# Side-chain swaps in a nanobody against UPF0235 protein GWN00_26700

Target, the bacterial UPF0235 protein GWN00_26700: MQKFKITNAEGGAAFQVMVTPNANTNQLIGKENDVVQIDLKVVSNHAAIDRALVAFLAEKLGLSLEKIAITAGKSVEKRVVIVMGITPEEVEERLFR

Starting nanobody, numbered sequentially along the chain: DVQLVESGGGLVHPGGSLRLSCAASGRNVRNLIYGWFRQAPGKDREFVAAIIWIVDITYYADSVQGRFTISRDNDKNSVYLQMNSLKPEDTAVYYCAAKGLNGIMDDPSEYDYWGRGTQVTVSS

Folding the sequences together gives this model.
Amino acid sequence: MQKFKITNAEGGAAFQVMVTPNANTNQLIGKENDVVQIDLKVVSNHAAIDRALVAFLAEKLGLSLEKIAITAGKSVEKRVVIVMGITPEEVEERLFR
Amino acid sequence: DVQLVESGGGLVHPGGSLRLSCAASGRNVRNLIYGWFRQAPGKDREFVAAIIWIVDITYYADSVQGRFTISRDNDKNSVYLQMNSLKPEDTAVYYCAAKGLNGIMDDPSEYDYWGRGTQVTVSS
């Protein structure tokens, strides 16, 4: 069984997300090459994307907002998401099952 | 309330190596992104490398990829920059910096905590 790459962190997990902004709905599309694919109904702006992504993941994972951090480098679309208080296995279960 | 102290700078010949250290102290020093930035005379401060402490994920500027390695030591609350194959163009003051886990890691304006810097000079 192929699993997307979720890094075990102290007290949590980390994974990569590819965001498609300007979408019609907020929607988990799936995973591709170990990167979680998410559509967001939000303008293509770093801060707007991050706010919408945190809210979306908090609902999907059952986490409070302060347990989720999102960082980006040069790419507007790619993020590293860090979640606290759940395991990599729980992340996969809550996102994909 | 995070303090950062750099050390390990110096004079080195081209092709040489140096290891910079950044000792972090304060509260929640592990829930941070640590970055190395550098500033050459007459130039803007530029991104060198970053590490997301809790997950040990690293990023590098194109100009140093393959030559520099950022790492951290949980026991010493320290971040390191191993600099190999040094070139005269690497001459700069190197700064350790830290920020929260959100935002953009290669933008110096996003970093809240800064060290005072350590000089690296690569010269014949």
């Amino acid at each position: 069984m192929q699993k997307f790459k979720i890094t075990n962190a102290e007290g949590g997990a980390a994974f990569q997300v590819m965001v498609t902004p300007n979408a019609n709905t907020n929607q988990l599309i799936g995973k591709e090459n170990d990167v979680v694919q998410i559509d967001l109904k939000v303008v293509s702006n770093h801060a707007a994307i991050d706010r919408a992504l945190v809210a979306f993941l908090a609902e999907k994972l059952g986490l409070s907002l302060e347990k989720i951090a999102i960082t980006a480098g040069k790419s507007v679309e790619k993020r590293v998401v860090i979640v606290m208080g759940i395991t990599p296995e729980e992340v996969e279960e809550r996102l994909f099952r | 309330d995070v303090q950062l102290v750099e050390s390990g700078g110096g004079l080195v010949h081209p092709g040489g190596s140096l290891r910079l250290s950044c000792a972090a102290s304060g509260r929640n020093v592990r829930n941070l992104i640590y970055g190395w930035f550098r500033q050459a005379p007459g130039k803007d401060r530029e991104f060198v490398a970053a590490i997301i402490w809790i997950v040990d994920i690293t990023y590098y500027a194109d100009s140093v990829q393959g030559r520099f390695t950022i790492s951290r030591d949980n026991d010493k609350n320290s971040v390191y920059l191993q600099m190999n194959s040094l070139k005269p163009e690497d001459t700069a003051v190197y700064y350790c910096a830290a920020k929260g886990l959100n935002g953009i890691m290669d933008d110096p304006s996003e970093y809240d905590y800064w060290g005072r810097g350590t000089q690296v000079t690569v010269s014949s």

All structures and binding effects described here were computed rather than observed.

## 1. I104→S

The binder's I104, in CDR3, rested against H46 in a target helix. Binding was evaluated for I104→S, which was predicted neither to help nor to hurt. Serine made no steady contact, suggesting that isoleucine had contributed little. The starting design remained the incumbent, the best so far.

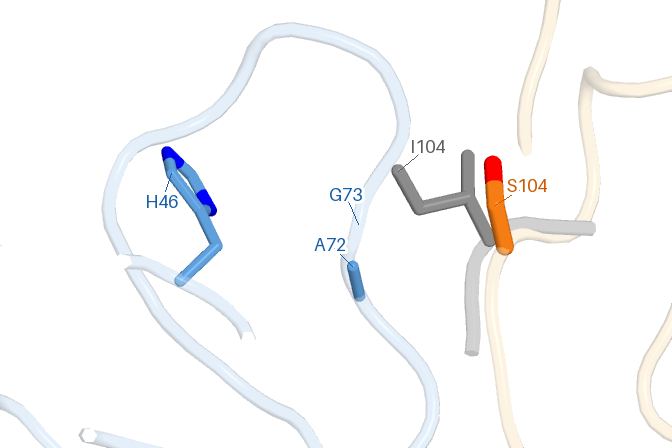
I104→S near target H46, A72 and G73, with the old side chain gray, the new one orange and target residues blue. Each close-up shows one of several predicted models, with close polar atoms joined by dashes; some don't hold up in repeat predictions, and the text doesn't count them.

## 2. I104→Y

This candidate replaced the same isoleucine beside target H46 with tyrosine. The predicted consequence was a large gain, and it became the incumbent. Y104 hydrogen-bonded to H46 and packed against it and the target's loop residues G73 and K74. A long ring with a polar tip probably suited a site spanning helix and loop. Binder I54, Y59 and D107 also gained contacts.

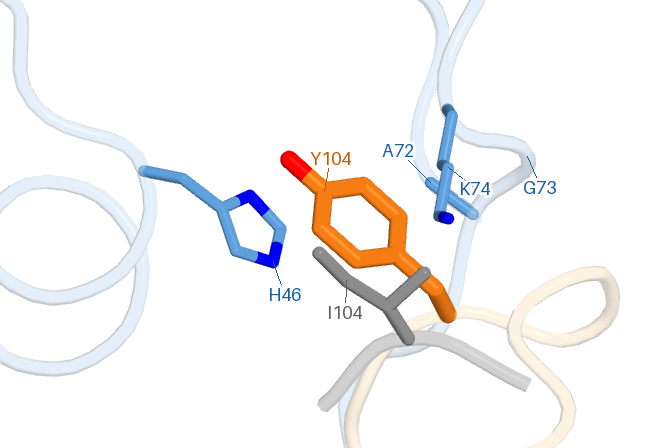
I104→Y with target H46, G73 and K74.

## 3. G103→E/M105→N/D106→L

In CDR3, G103 and M105 made backbone hydrogen bonds along the target's I70–A72 strand, while D106 bonded to the backbone of target K74. The swaps were classed as strongly affinity-reducing in the prediction, and were dropped. No reliable binding arrangement emerged, leaving the responsible swap unknown.

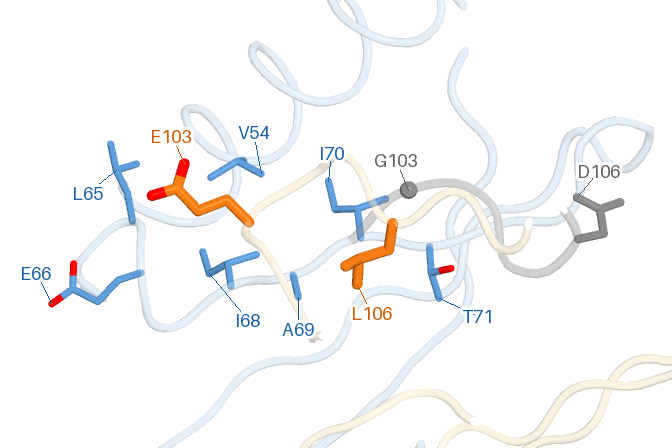
G103→E and D106→L, overlaid on the incumbent's pose near target I68, A69 and I70.

## 4. M105→W

Binder M105 lay against target T71 and A72. With M105→W included, the binder was expected to outbind the incumbent, and the swap was kept. Tryptophan preserved the backbone bond to A72 and also reached target G73 and V80. Its broad ring plausibly covered more of the strand surface, outweighing contacts lost by binder I52 and Y59. Binder R72 also gained a hydrogen bond to target T7.

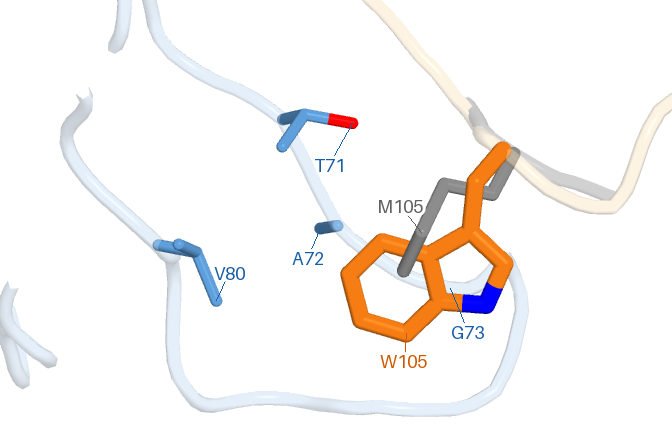
M105→W with target T71, A72, G73 and V80.

## 5. V55→I

V55, in CDR2, touched the target's strand residues I6 and A14. The predicted outcome of V55→I was essentially no change, so valine stayed. Isoleucine touched only A14, and binder R72 lost its hydrogen bond. The extra carbon apparently offered no net benefit here.

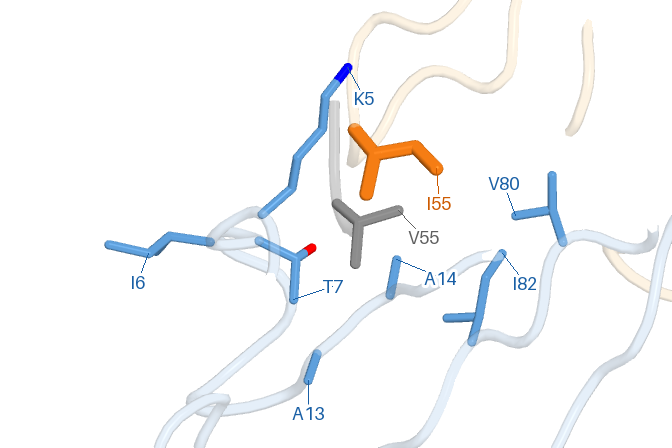
V55→I with target I6 and A14.

## 6. R30→D/L101→N/W105→R

R30, in CDR1, had no steady partner. In CDR3, L101 packed against target A69 and I82, and W105 covered T71–G73 and V80. The predicted effect on binding was strongly negative, and the incumbent stood.

D30 remained unengaged, N101 kept only I82, and R105 only A72. Binder Y104 lost its hydrogen bond, although D107 gained a salt bridge to target K74. Placing polar groups on largely nonpolar surface may have been costly, but no swap was tested alone.

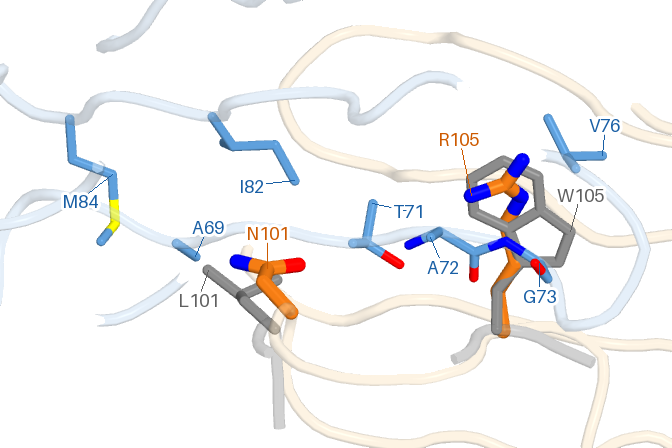
W105→R and L101→N with target A69, A72 and I82.

## 7. N31→Q/V55→I/I57→K

N31, in CDR1, lacked a steady contact. In CDR2, V55 touched target I6 and A14, and I57 only grazed A14. Binding was evaluated for the three swaps, which together helped in the prediction and were all carried forward.

Q31 reached target I6, while K57 had no steady partner. I55 packed against target Q2, F4 and A14 and bonded to Q2 through its backbone, and binder I54 met F4. Engaging this end of the target may explain the gain. Because V55→I alone had been neutral, it apparently needed at least one companion swap.

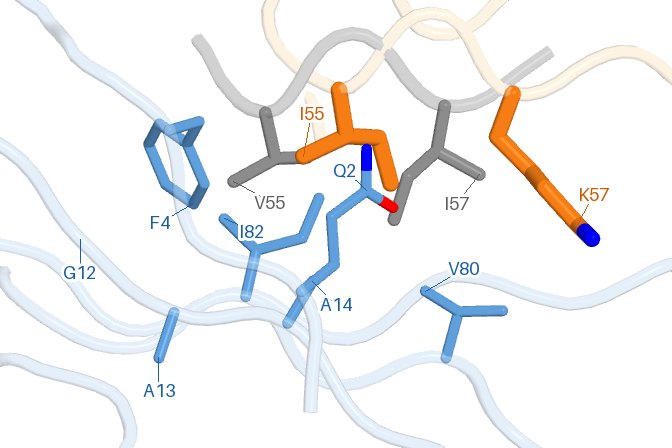
V55→I and I57→K with target Q2, F4 and A14.

## 8. L101→F

Binder L101 rested on the target's strand residue I82. The modelled consequence of L101→F was a large loss of binding, so leucine stayed. Phenylalanine retained I82, reached target M84 and made a backbone hydrogen bond to T71. These contacts did not explain the loss, though the rigid ring may have fitted poorly.

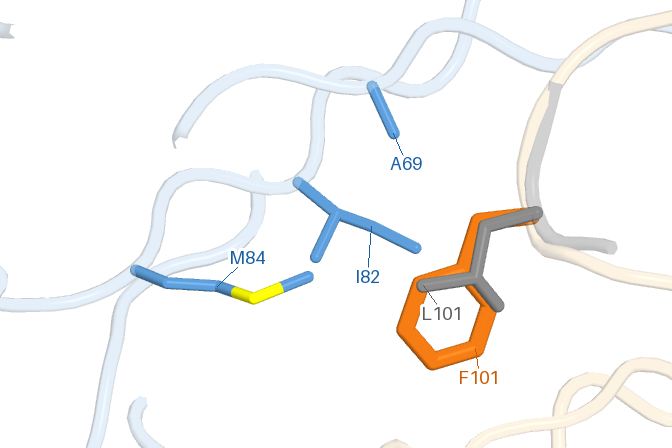
L101→F with target A69, I82 and M84.

## 9. I52→L/D106→G/D107→E

I52, in CDR2, brushed target T71, V80 and I82. In CDR3, D106 held target G73 and K74, and D107 also touched K74. This candidate was classed as strongly affinity-reducing in the prediction and set aside.

L52 packed on I82, but G106 and E107 had no steady contacts, and binder Y104 lost H46. The aspartates may have steadied CDR3 beside the positively charged K74, although their role could not be separated from that of I52.

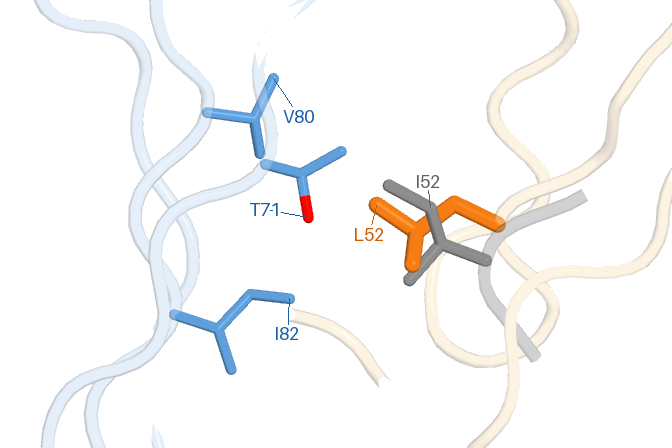
I52→L with target T71, V80 and I82.

## 10. G103→H

Binder G103 hydrogen-bonded to target I70, T71 and A72 through its backbone. With G103→H included, predicted binding tracked the incumbent closely, and glycine was retained. Histidine kept all these bonds and added no contact, suggesting that the main chain did the work here.

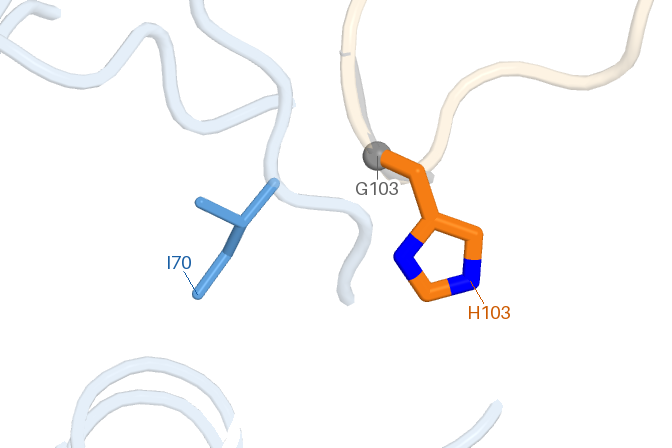
G103→H beside target I70.

## 11. W105→I

Binder W105 covered target T71, A72 and G73. The predicted outcome of W105→I was a large loss, and tryptophan stayed. Isoleucine kept the backbone bond to A72 but packed only on T71, while binder G103 lost its bond to T71. New CDR2 contacts did not compensate. Nonpolar character alone seemed insufficient, since this short, branched side chain lacked the reach of methionine or tryptophan.

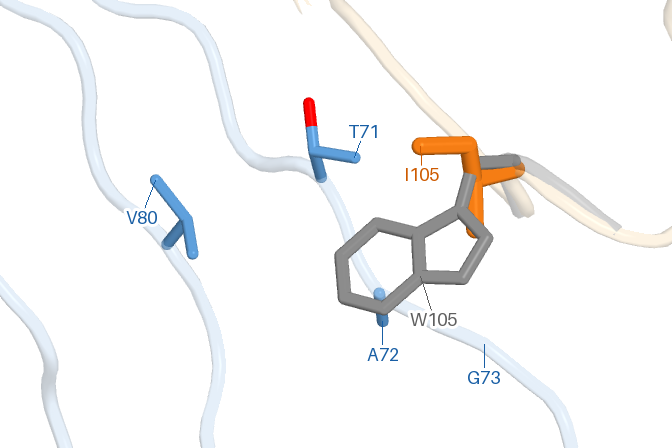
W105→I with target T71, A72 and G73.

## 12. I55→T

Binder I55 engaged target Q2, F4 and A14. The effect of I55→T on predicted binding was negative, and it was discarded. Threonine only skimmed target N8, A9, A14 and I82, the bond to Q2 disappeared, and binder I54 left F4 for I82. A small polar group was probably a poor match for this nonpolar patch.

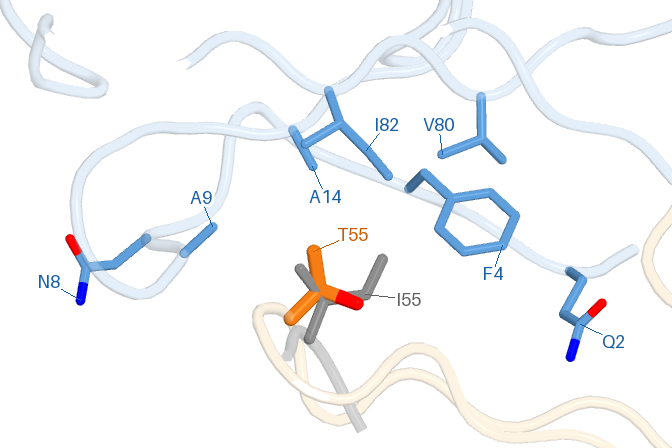
I55→T with target Q2, F4 and A14.

## 13. I55→L/G103→P/D107→N

In the incumbent, I55 touched target Q2, F4 and A14, G103 paired with the I70–A72 strand, and D107 touched K74. Binding was evaluated for these swaps, which were predicted to hurt it badly and were dropped. The candidate yielded no dependable model of the complex. Proline lacks the backbone NH used in strand pairing, making it a plausible but unproven cause.

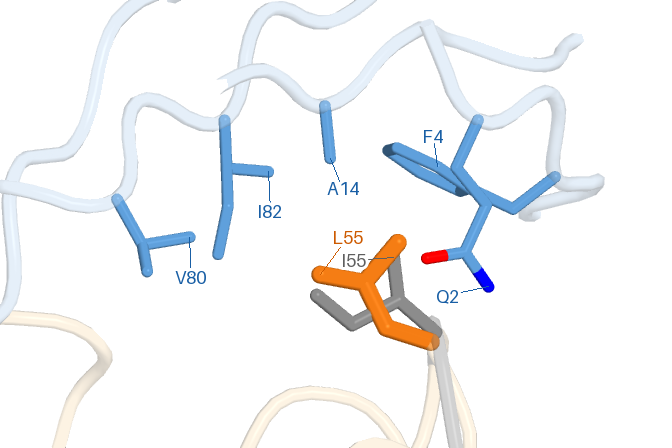
I55→L, overlaid on the incumbent's pose near target Q2, F4 and A14.

## 14. G103→H/Y104→L/D107→W

Within CDR3, G103 bonded to the target strand, Y104 bridged target H46 and the G73–K74 loop, and D107 touched K74. The predicted consequence was a large loss, leaving the incumbent in place. The complex could not be modelled with confidence. Since G103→H alone had been tolerated, suspicion fell on losing the tyrosine, enlarging residue 107, or both.

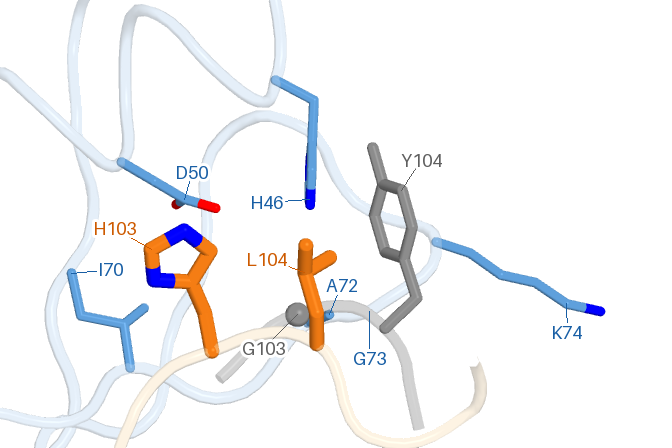
G103→H and Y104→L with target H46, I70 and K74.

## 15. I54→F/I55→L/G103→N

In CDR2, I54 touched target F4 and I55 touched Q2, F4 and A14, while G103 supplied CDR3's strand pairing. The candidate was classed as affinity-neutral in the prediction and was not adopted.

F54 added target I6 and I82, L55 added I82, and N103 preserved the backbone bonds. The patch seemed to accept other large nonpolar residues without rewarding the extra contacts, though opposing effects could have cancelled.

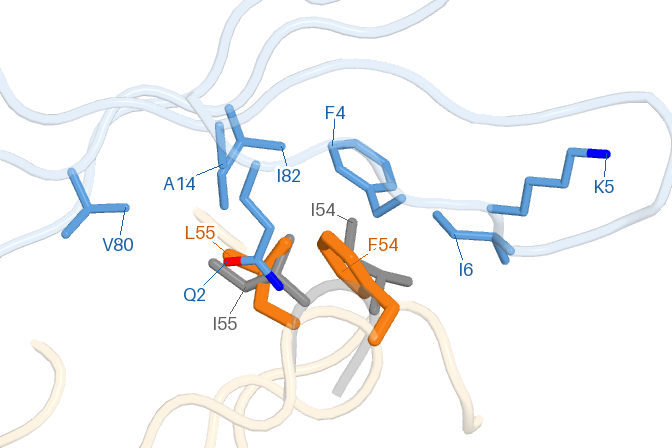
I55→L and I54→F with target F4, I6, A14 and I82.

## 16. I55→V/N102→Y/G103→N

Binder I55 engaged target Q2, F4 and A14. In CDR3, N102 packed on target A69 and bonded to the backbone of I70, next to the strand-pairing G103. With these swaps included, the binder was expected to fall far short of the incumbent, which was retained.

V55 kept only A14, Y102 made just glancing contacts, and both Y102 and N103 lacked the earlier bonds to I70. As N103 had kept that bond in the previous candidate, losing N102's small polar side chain was a likely factor, possibly compounded by the shorter valine.

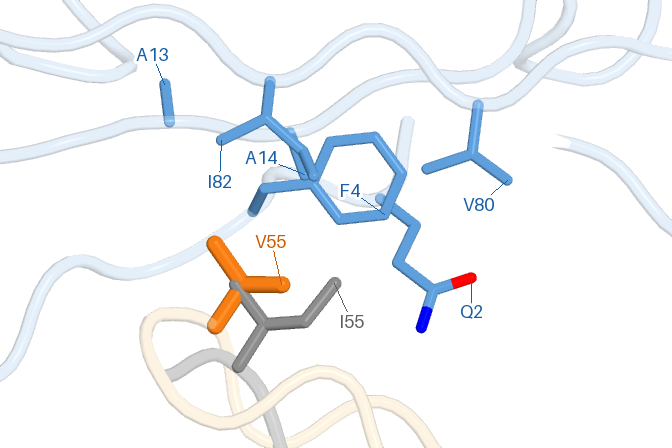
I55→V with target Q2, F4 and A14.

## The final design

The best design overall was candidate 7, carrying N31→Q/V55→I/I57→K/I104→Y/M105→W. It had a confidently modelled interface and was predicted to bind far better than the start.

Final sequence: DVQLVESGGGLVHPGGSLRLSCAASGRNVRQLIYGWFRQAPGKDREFVAAIIWIIDKTYYADSVQGRFTISRDNDKNSVYLQMNSLKPEDTAVYYCAAKGLNGYWDDPSEYDYWGRGTQVTVSS

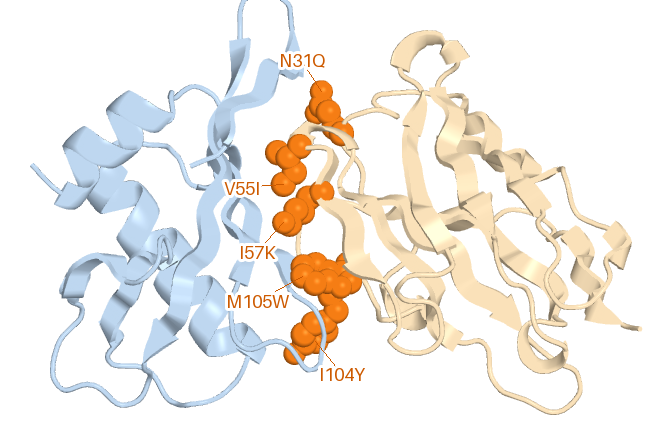
The final complex, with the target pale blue, the binder pale orange and side chains that differ from the start as orange spheres.

## What the target wants from a binder

The predictions favored a CDR3 paired with the target's I70–A72 strand through the backbones of residues 103 and 105. Glycine sufficed at 103, and histidine was tolerated. The clearest side-chain preferences were tyrosine at 104, linking target H46 to G73 and K74, and tryptophan at 105, covering T71–G73. Leucine suited position 101, against target I82. Combined swaps also argued, less firmly, for keeping N102 by the strand and D106 and D107 by K74.

In CDR2, the predictions favored sizeable nonpolar residues at 54 and 55, against target F4 and A14, with Q31 and K57 accompanying I55. They disfavored phenylalanine at 101, isoleucine at 105 and threonine at 55, and cast doubt on proline at 103. Additional contacts did not by themselves ensure better predicted binding.